A protein surface that mixes charged and nonpolar groups poses a problem of solvation. A binder gains by covering the nonpolar parts, but it must compensate every polar group that it takes away from water. The target here, a DUF4325 domain-containing protein from Planctomycetia, presented such a surface to a 126-residue nanobody.

Target sequence: MTPIRVVELIGPVCVDPEDGAVLCQQTHTALAQGACAILDFSGVRTLTSSFLNSAVSCLFANFSVDALSQRLNWTGLDSTDEKLVHLVLKNAARYYNATPDQQAAILSASNRALED

Starting nanobody: QVQLQESGGGLVQAGGSLRLSCAASGGTVDDLDMAWFRQAPGKAREFAAGISSAYDVTDYEDSVKGRFTISRDNAKNTMYLQMNSLKPEDTAVYYCAAVNYRIIVNLRPQENYDYWGKGTQVTVSS

Backbone model:
Amino acid sequence: MTPIRVVELIGPVCVDPEDGAVLCQQTHTALAQGACAILDFSGVRTLTSSFLNSAVSCLFANFSVDALSQRLNWTGLDSTDEKLVHLVLKNAARYYNATPDQQAAILSASNRALED
Amino acid sequence: QVQLQESGGGLVQAGGSLRLSCAASGGTVDDLDMAWFRQAPGKAREFAAGISSAYDVTDYEDSVKGRFTISRDNAKNTMYLQMNSLKPEDTAVYYCAAVNYRIIVNLRPQENYDYWGKGTQVTVSS
Repeated sequence: MTPIRVVELIGPVCVDPEDGAVLCQQTHTALAQGACAILDFSGVRTLTSSFLNSAVSCLFANFSVDALSQRLNWTGLDSTDEKLVHLVLKNAARYYNATPDQQAAILSASNRALED
Repeated sequence: QVQLQESGGGLVQAGGSLRLSCAASGGTVDDLDMAWFRQAPGKAREFAAGISSAYDVTDYEDSVKGRFTISRDNAKNTMYLQMNSLKPEDTAVYYCAAVNYRIIVNLRPQENYDYWGKGTQVTVSS
């Protein structure tokens, strides 16, 4: 099981949603082959929620939350970035575990926060 | 430092129900991976139920699945274990366990948890 070295795939600045989608596709390929995926963030200097949301969205769309919780692993994160990943995963899991009505409510609350 | 305090144990007849509580301080239950472990007399401590923070998934030992439900109440900063259809085999000391700021999703190994309560006794009589 070979880790995906994010600094080698993306670079040390992980901020662009398009780069997040690249990581998501590589991770999806590993998971679709029945393996566990290891995302190694060693050497990454900048990490944003925009990149991370894009990096995980296709995974939650294509794999169950149970499968991701068991087969998707994260390493090379400092404490600040670990908190950010934790928040992104928590929000994504709650969204994809929710009913359509709950999903709509989550999106409406998010949009109101952005209007401030 | 996270501190955990169990309550809600006691004596109950077989077929009955109990709800255990694990109140947390020094941390937020919404940001903790948490579990209940139990230890029957003369036996090793075993996993009963767990709930992840990051993925919001639950896991249950086979012998309690369908009878026990783990949950969290963020407003009270408390984790619960609802135990229904109790059997004498459920008699044990029940321990609350937690770990903070982790993305690890294997809830079963007790070595994954940094913080432990002192336990609460559950006794199920025939």

All structures and binding outcomes were predictions drawn from a modelled interface, not measurements. Residues are numbered sequentially along each chain, without an antibody numbering scheme.

The site comprised helices and an adjoining strand. The nanobody's CDR1 loop set Asp30 and Asp31 against the target's Lys90. CDR2 reached the target's His86 and a patch around Phe60 and Val65, while CDR3 lay against the target's helical Glu82 and the strand residue Trp74. Each variant was made from the best design so far, called the parent, and compared with it.

Under A54I, predicted affinity for the target went up. In CDR2, Ala54 had rested on the target's His86 and Leu89 and formed a backbone hydrogen bond with Lys90. Isoleucine lost that bond but packed against all three, suggesting that its larger side chain covered the helix better. Elsewhere, the binder's Arg102 gained a salt bridge to the target's Glu82, while its Tyr55 lost a hydrogen bond to the target's Trp74. This variant became the parent.

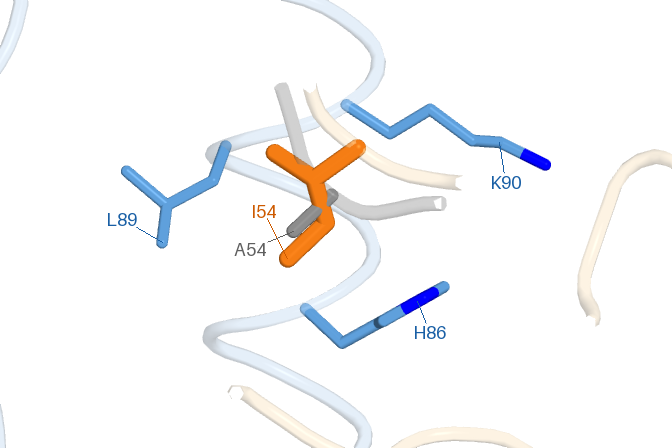
A54I beside the target's His86, Leu89 and Lys90, with the old side chain gray, the new one orange and target residues blue. In every panel, a dashed line is a polar contact in that particular model; the text follows the consensus of the predictions, so the two can differ.

On the next prediction, D30Q would make binding much weaker. The binder's Asp30 had formed salt bridges with the target's Lys90 and Arg94. Glutamine can form hydrogen bonds but carries no charge, so the loss was probably electrostatic, although the variant could not be placed reliably on the target.

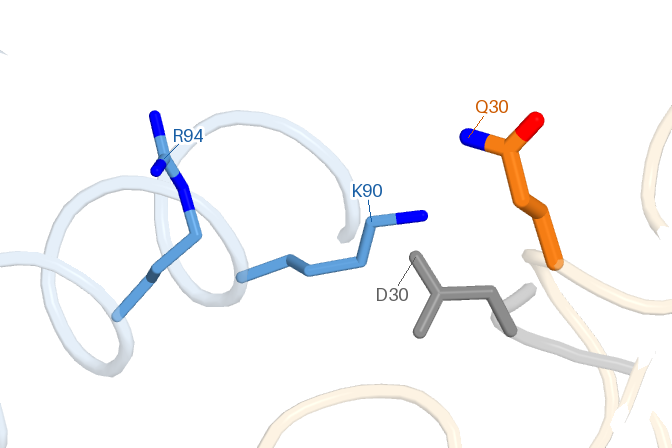
D30Q beside the target's Lys90 and Arg94.

The model indicated that D31E+S53A+Y55H+Y101S greatly weakened the interface. In the parent, Ser53 had hydrogen-bonded to the target's His86, Tyr55 had covered the target's Phe60 patch, and Tyr101 had lain along the target's Lys83, His86 and Leu87. Losing a hydroxyl and shrinking both aromatics could have hurt, as could lengthening Asp31, but no dependable structure emerged and the effects were inseparable.

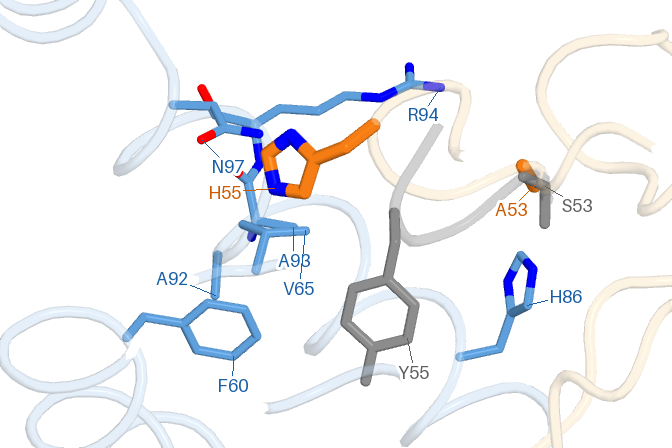
Y55H and S53A laid onto the parent's pose, with target residues including Phe60, Val65 and His86.

The predicted effect of I54Q+I103N+V105T on affinity was strongly detrimental. The binder's Ile103 had packed against the target's Trp74, Glu82, Val85, His86 and Leu89, sharing the last two with Ile54, whereas Val105 only grazed the target. Making both isoleucines polar may have dismantled a shared nonpolar contact, though the new arrangement was uncertain.

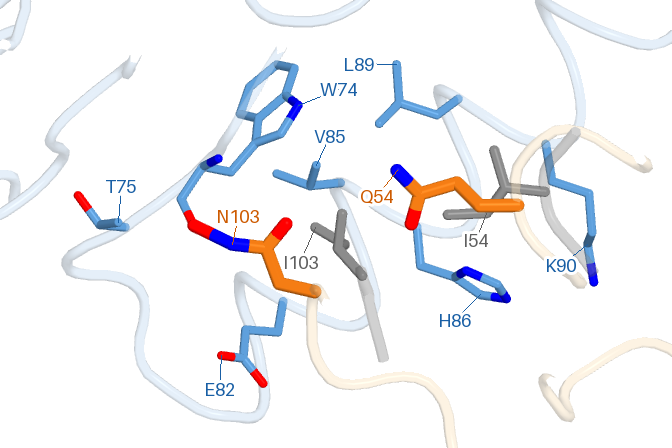
I103N and I54Q near the target's Trp74, Val85, His86 and Leu89.

I103T alone was predicted to destabilize the complex severely, and it yielded no trustworthy pose. Threonine keeps the branching of isoleucine but is shorter and bears a hydroxyl. It presumably surrendered packing around the target's Val85 and Leu89 without finding a compensating polar partner.

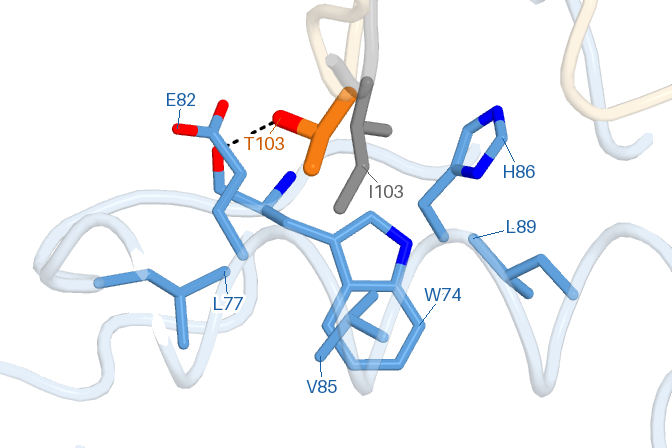
I103T near the target's Trp74, Glu82, Val85 and Leu89.

For I54A+Y101S+R102E+V105R, predicted affinity was badly compromised. The variant undid the earlier gain at binder position 54, removed the ring at 101, and put a negative charge where Arg102 had paired with the target's Glu82. Lost packing and repulsion were both plausible causes, but the model settled on no clear geometry.

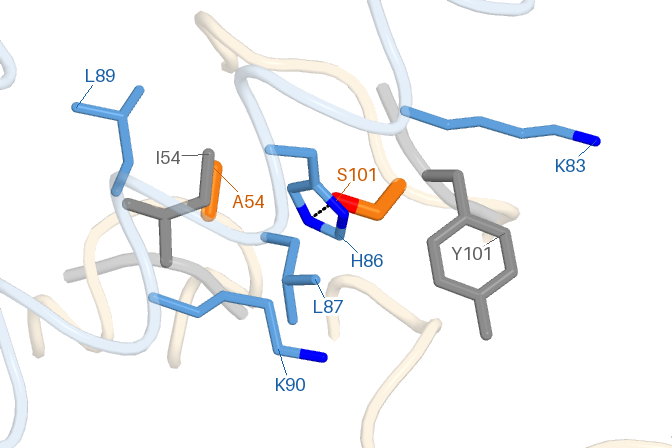
I54A and Y101S near the target's Lys83, His86, Leu87 and Leu89.

Under S52N+I54V+Y101F+I103N, computed affinity fell sharply. Binder position 52 made no steady contact before or after. Val54 lacked isoleucine's reach to the target's Lys90, Phe101 retained only the target's His86, and Asn103 left the helix to lie against the target's Asn73. Coverage of the helix had thinned at several points together, which probably explained the loss.

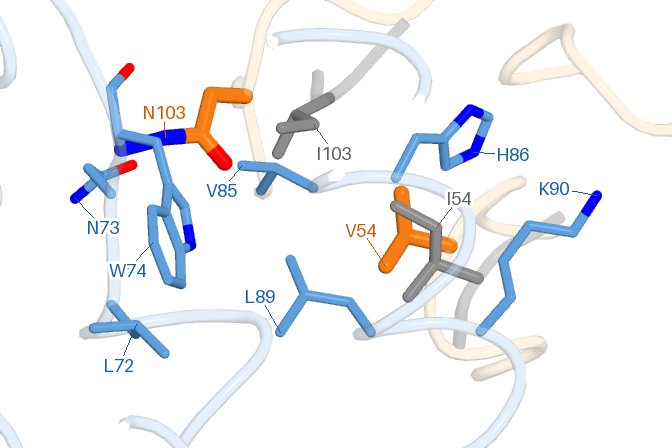
I103N and I54V near the target's Asn73, Trp74, His86 and Leu89.

By prediction, I54H+Y101E+I103N would make binding far weaker. All three original side chains had packed on the target's His86, and all became more polar. Burying such groups without suitable partners is costly, but with no reliable pose this explanation remained an inference.

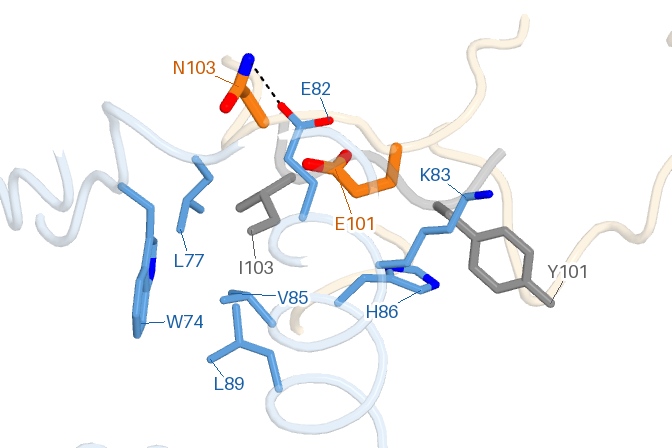
I103N and Y101E near the target's Trp74, Glu82, Lys83 and His86.

According to the model, D31L weakened the interface greatly and left the binder's placement unresolved. Leucine is close to aspartate in shape but could not replace the salt bridge from the binder's Asp31 to the target's Lys90, which pointed again to a need for charge in CDR1.

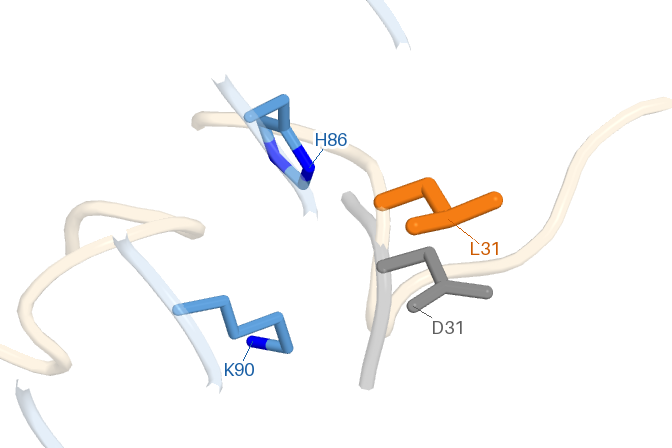
D31L beside the target's His86 and Lys90.

The expected effect of Y55I+Y101W+R102K was highly detrimental, and no convincing complex was obtained. The binder's Tyr55 had spread across the target's Phe60, Val65, Leu68 and Ser69, a surface that branched isoleucine might cover poorly. A bulkier ring at binder position 101 or a shorter cation at 102 could equally have contributed.

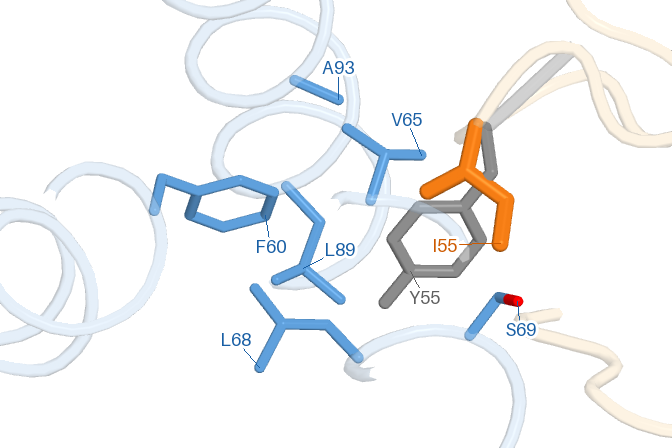
Y55I laid onto the parent's pose, near the target's Phe60, Val65, Leu68 and Ser69.

D31E destabilized the modelled complex, though less than leucine had. The binder's Glu31 kept the charge yet lost the salt bridge to the target's Lys90 and merely brushed His86. CDR3 also lost packing on that histidine and its salt bridge to the target's Glu82. Charge alone seemed insufficient, since one extra methylene apparently misplaced the carboxylate.

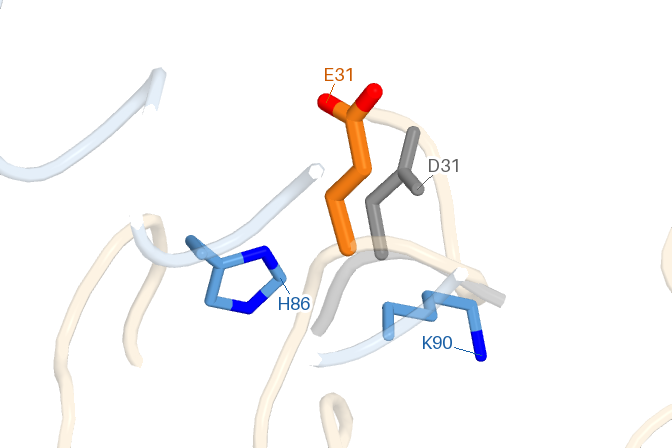
D31E beside the target's His86 and Lys90.

With Y55F+Y101G+R102V+I103P, predicted affinity was severely compromised and the pose was indeterminate. Phenylalanine preserved the ring at binder position 55, but CDR3 lost the side chains that had covered the helix and paired with the target's Glu82. Glycine and proline may also have reshaped the loop. The parent still carried only A54I.

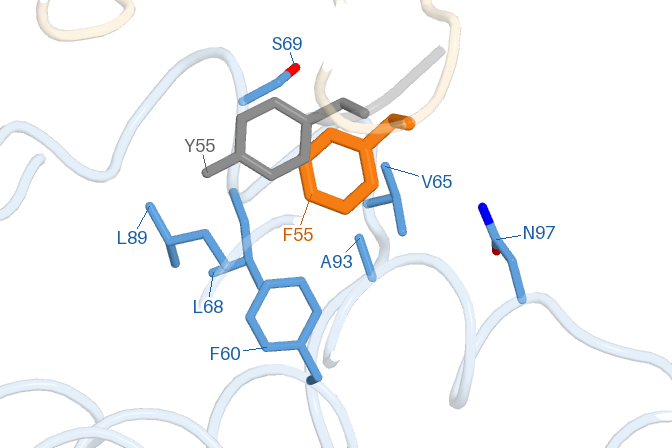
Y55F laid onto the parent's pose, near the target's Phe60, Val65, Leu68 and Ser69.

Under I104L, predicted affinity rose. Neither isomer made steady contact from this CDR3 position, so direct packing did not explain the result. The binder's Arg102 gained a backbone hydrogen bond to the target's His86, perhaps because moving the side-chain branch let the loop settle differently. The substitution was carried forward.

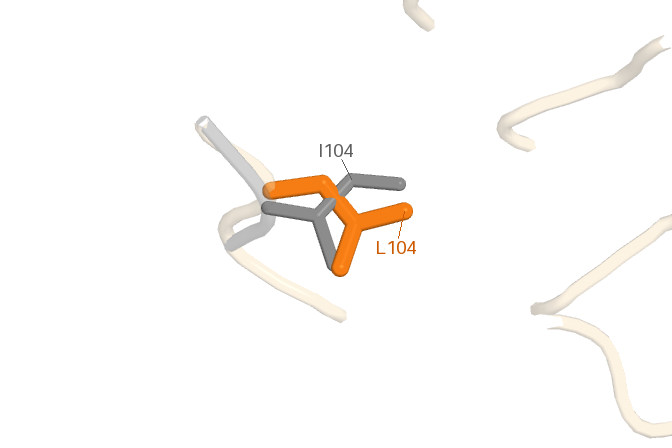
I104L, with no target residue near enough to be drawn.

On the following prediction, D56G+Y101P+I103N would make binding stronger. The binder's Asn103 exchanged isoleucine's helix contacts for hydrogen bonds to the target's Asn73 and Trp74, including the Trp74 backbone. An amide both donates and accepts hydrogen bonds, which suits an exposed strand. The binder's Leu104 now packed on the target's Gln70 and Arg71, and its Ile54 reached the target's Trp74.

In return, Gly56 gave up a salt bridge to the target's Arg94, Pro101 scarcely touched the target's His86, and the binder lost the Ser53 hydrogen bond and Arg102 salt bridge. Earlier variants containing Asn103 had all lacked Ile54, Gly56, Pro101 and Leu104, so its value probably depended on its neighbours. No single substitution could be credited, and all three entered the parent.

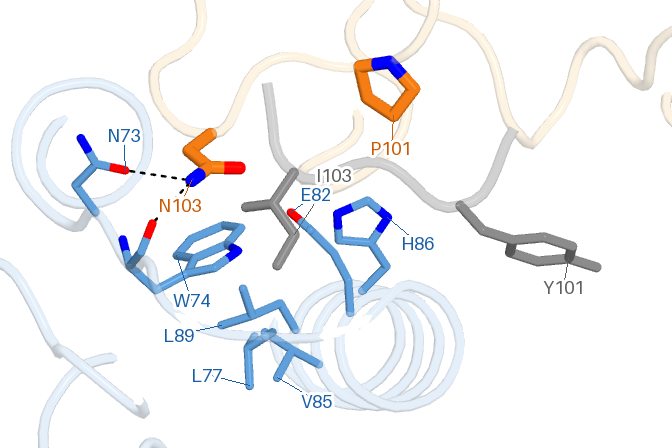
I103N and Y101P near the target's Asn73, Trp74, Glu82 and His86.

The model indicated that D30L+S53T+I54V weakened the interface drastically, leaving no credible pose. Leu30 removed the charge that had paired with the target's Lys90 and Arg94, echoing D30Q. Val54 also shortened a side chain lying against the target's Trp74, His86 and Leu89, while Thr53 altered a marginal contact, so the blame could not be apportioned.

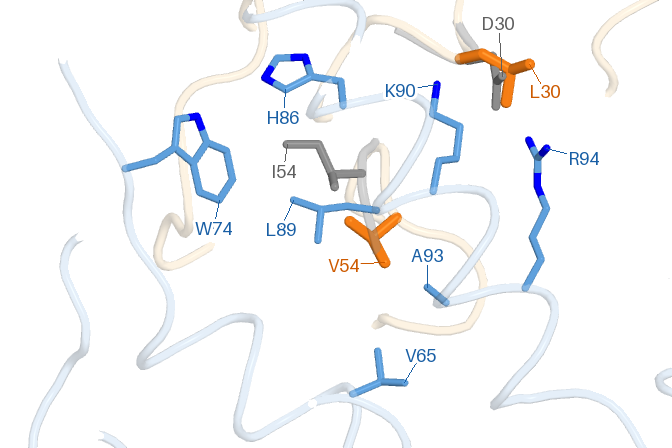
I54V and D30L laid onto the parent's pose, near the target's Trp74, Leu89, Lys90 and Arg94.

The computed effect of S52D+V99R+N100G+L104I on affinity was beneficial. Binder positions 52, 99 and 100 had no steady contact before or after, and the restored Ile104 lay on the target's Gln70, Arg71 and Asn73 just as leucine had. The binder's Pro101 now packed on the target's His86, but the contacts otherwise left the gain unexplained. This variant became the parent.

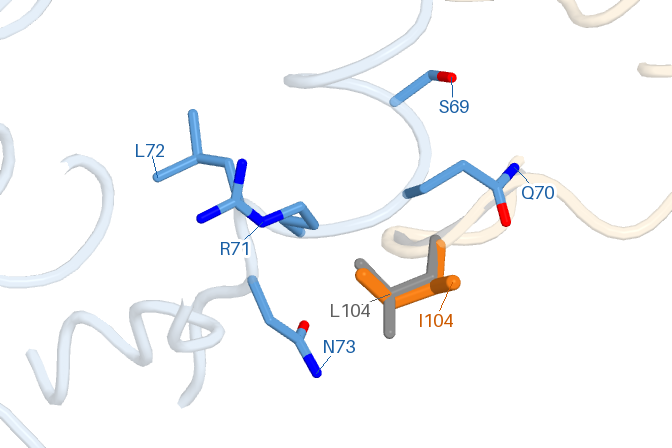
L104I near the target's Gln70, Arg71 and Asn73.

V105N was predicted to destabilize the complex. Like valine, the binder's Asn105 packed on the target's Ser69 and hydrogen-bonded through its backbone to Ser69 and Gln70, and the binder's Val57 even gained contact with the target's Val65. The contacts therefore did not account for the loss, although desolvating an unpaired amide might have. Valine was retained.

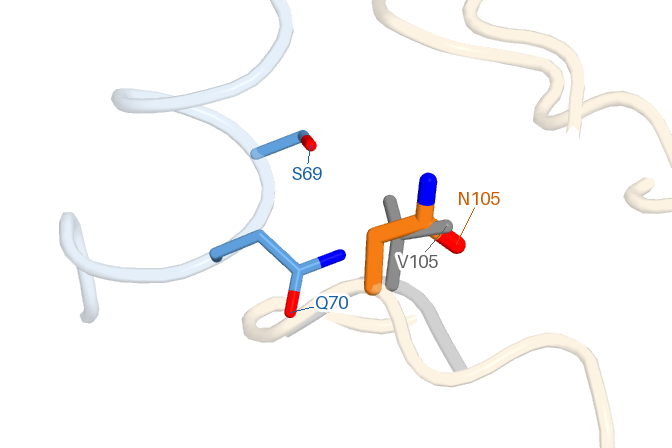
V105N beside the target's Ser69 and Gln70.

The best design thus carried S52D+A54I+D56G+V99R+N100G+Y101P+I103N. It was predicted to bind far better than the starting nanobody, and its interface was modelled with confidence.

Final nanobody: QVQLQESGGGLVQAGGSLRLSCAASGGTVDDLDMAWFRQAPGKAREFAAGIDSIYGVTDYEDSVKGRFTISRDNAKNTMYLQMNSLKPEDTAVYYCAARGPRNIVNLRPQENYDYWGKGTQVTVSS

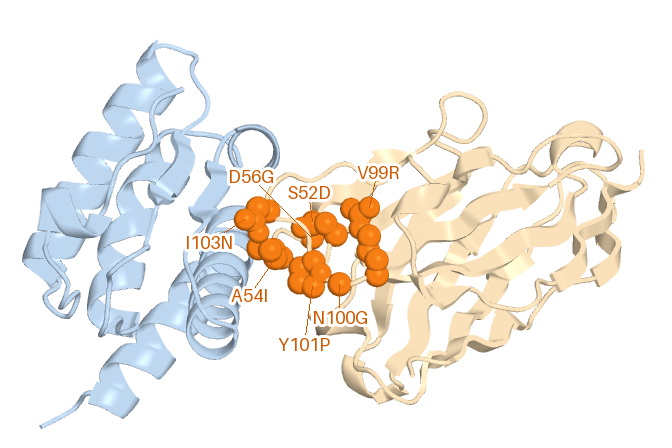
The final complex, with the target pale blue, the binder pale orange and side chains that differ from the start as orange spheres.

For this target, the predictions favored aspartates at binder positions 30 and 31 to engage the target's Lys90. In CDR2 they favored isoleucine at 54 against the target's Trp74, His86 and Leu89, with tyrosine at 55 over the target's Phe60 patch, although that ring was never tested alone. CDR3 could either cover the helix with Tyr101 and Ile103 or, in the better designs, keep Pro101 on the helix and bond Asn103 to the strand, with aliphatic residues at 104 and 105 along the target's Ser69 to Asn73. The predictions disfavored neutralizing either CDR1 aspartate, lengthening Asp31, and placing a smaller or polar residue at 54. They also disfavored polar replacements at 103 or 105 that gained no new hydrogen bonds to the target.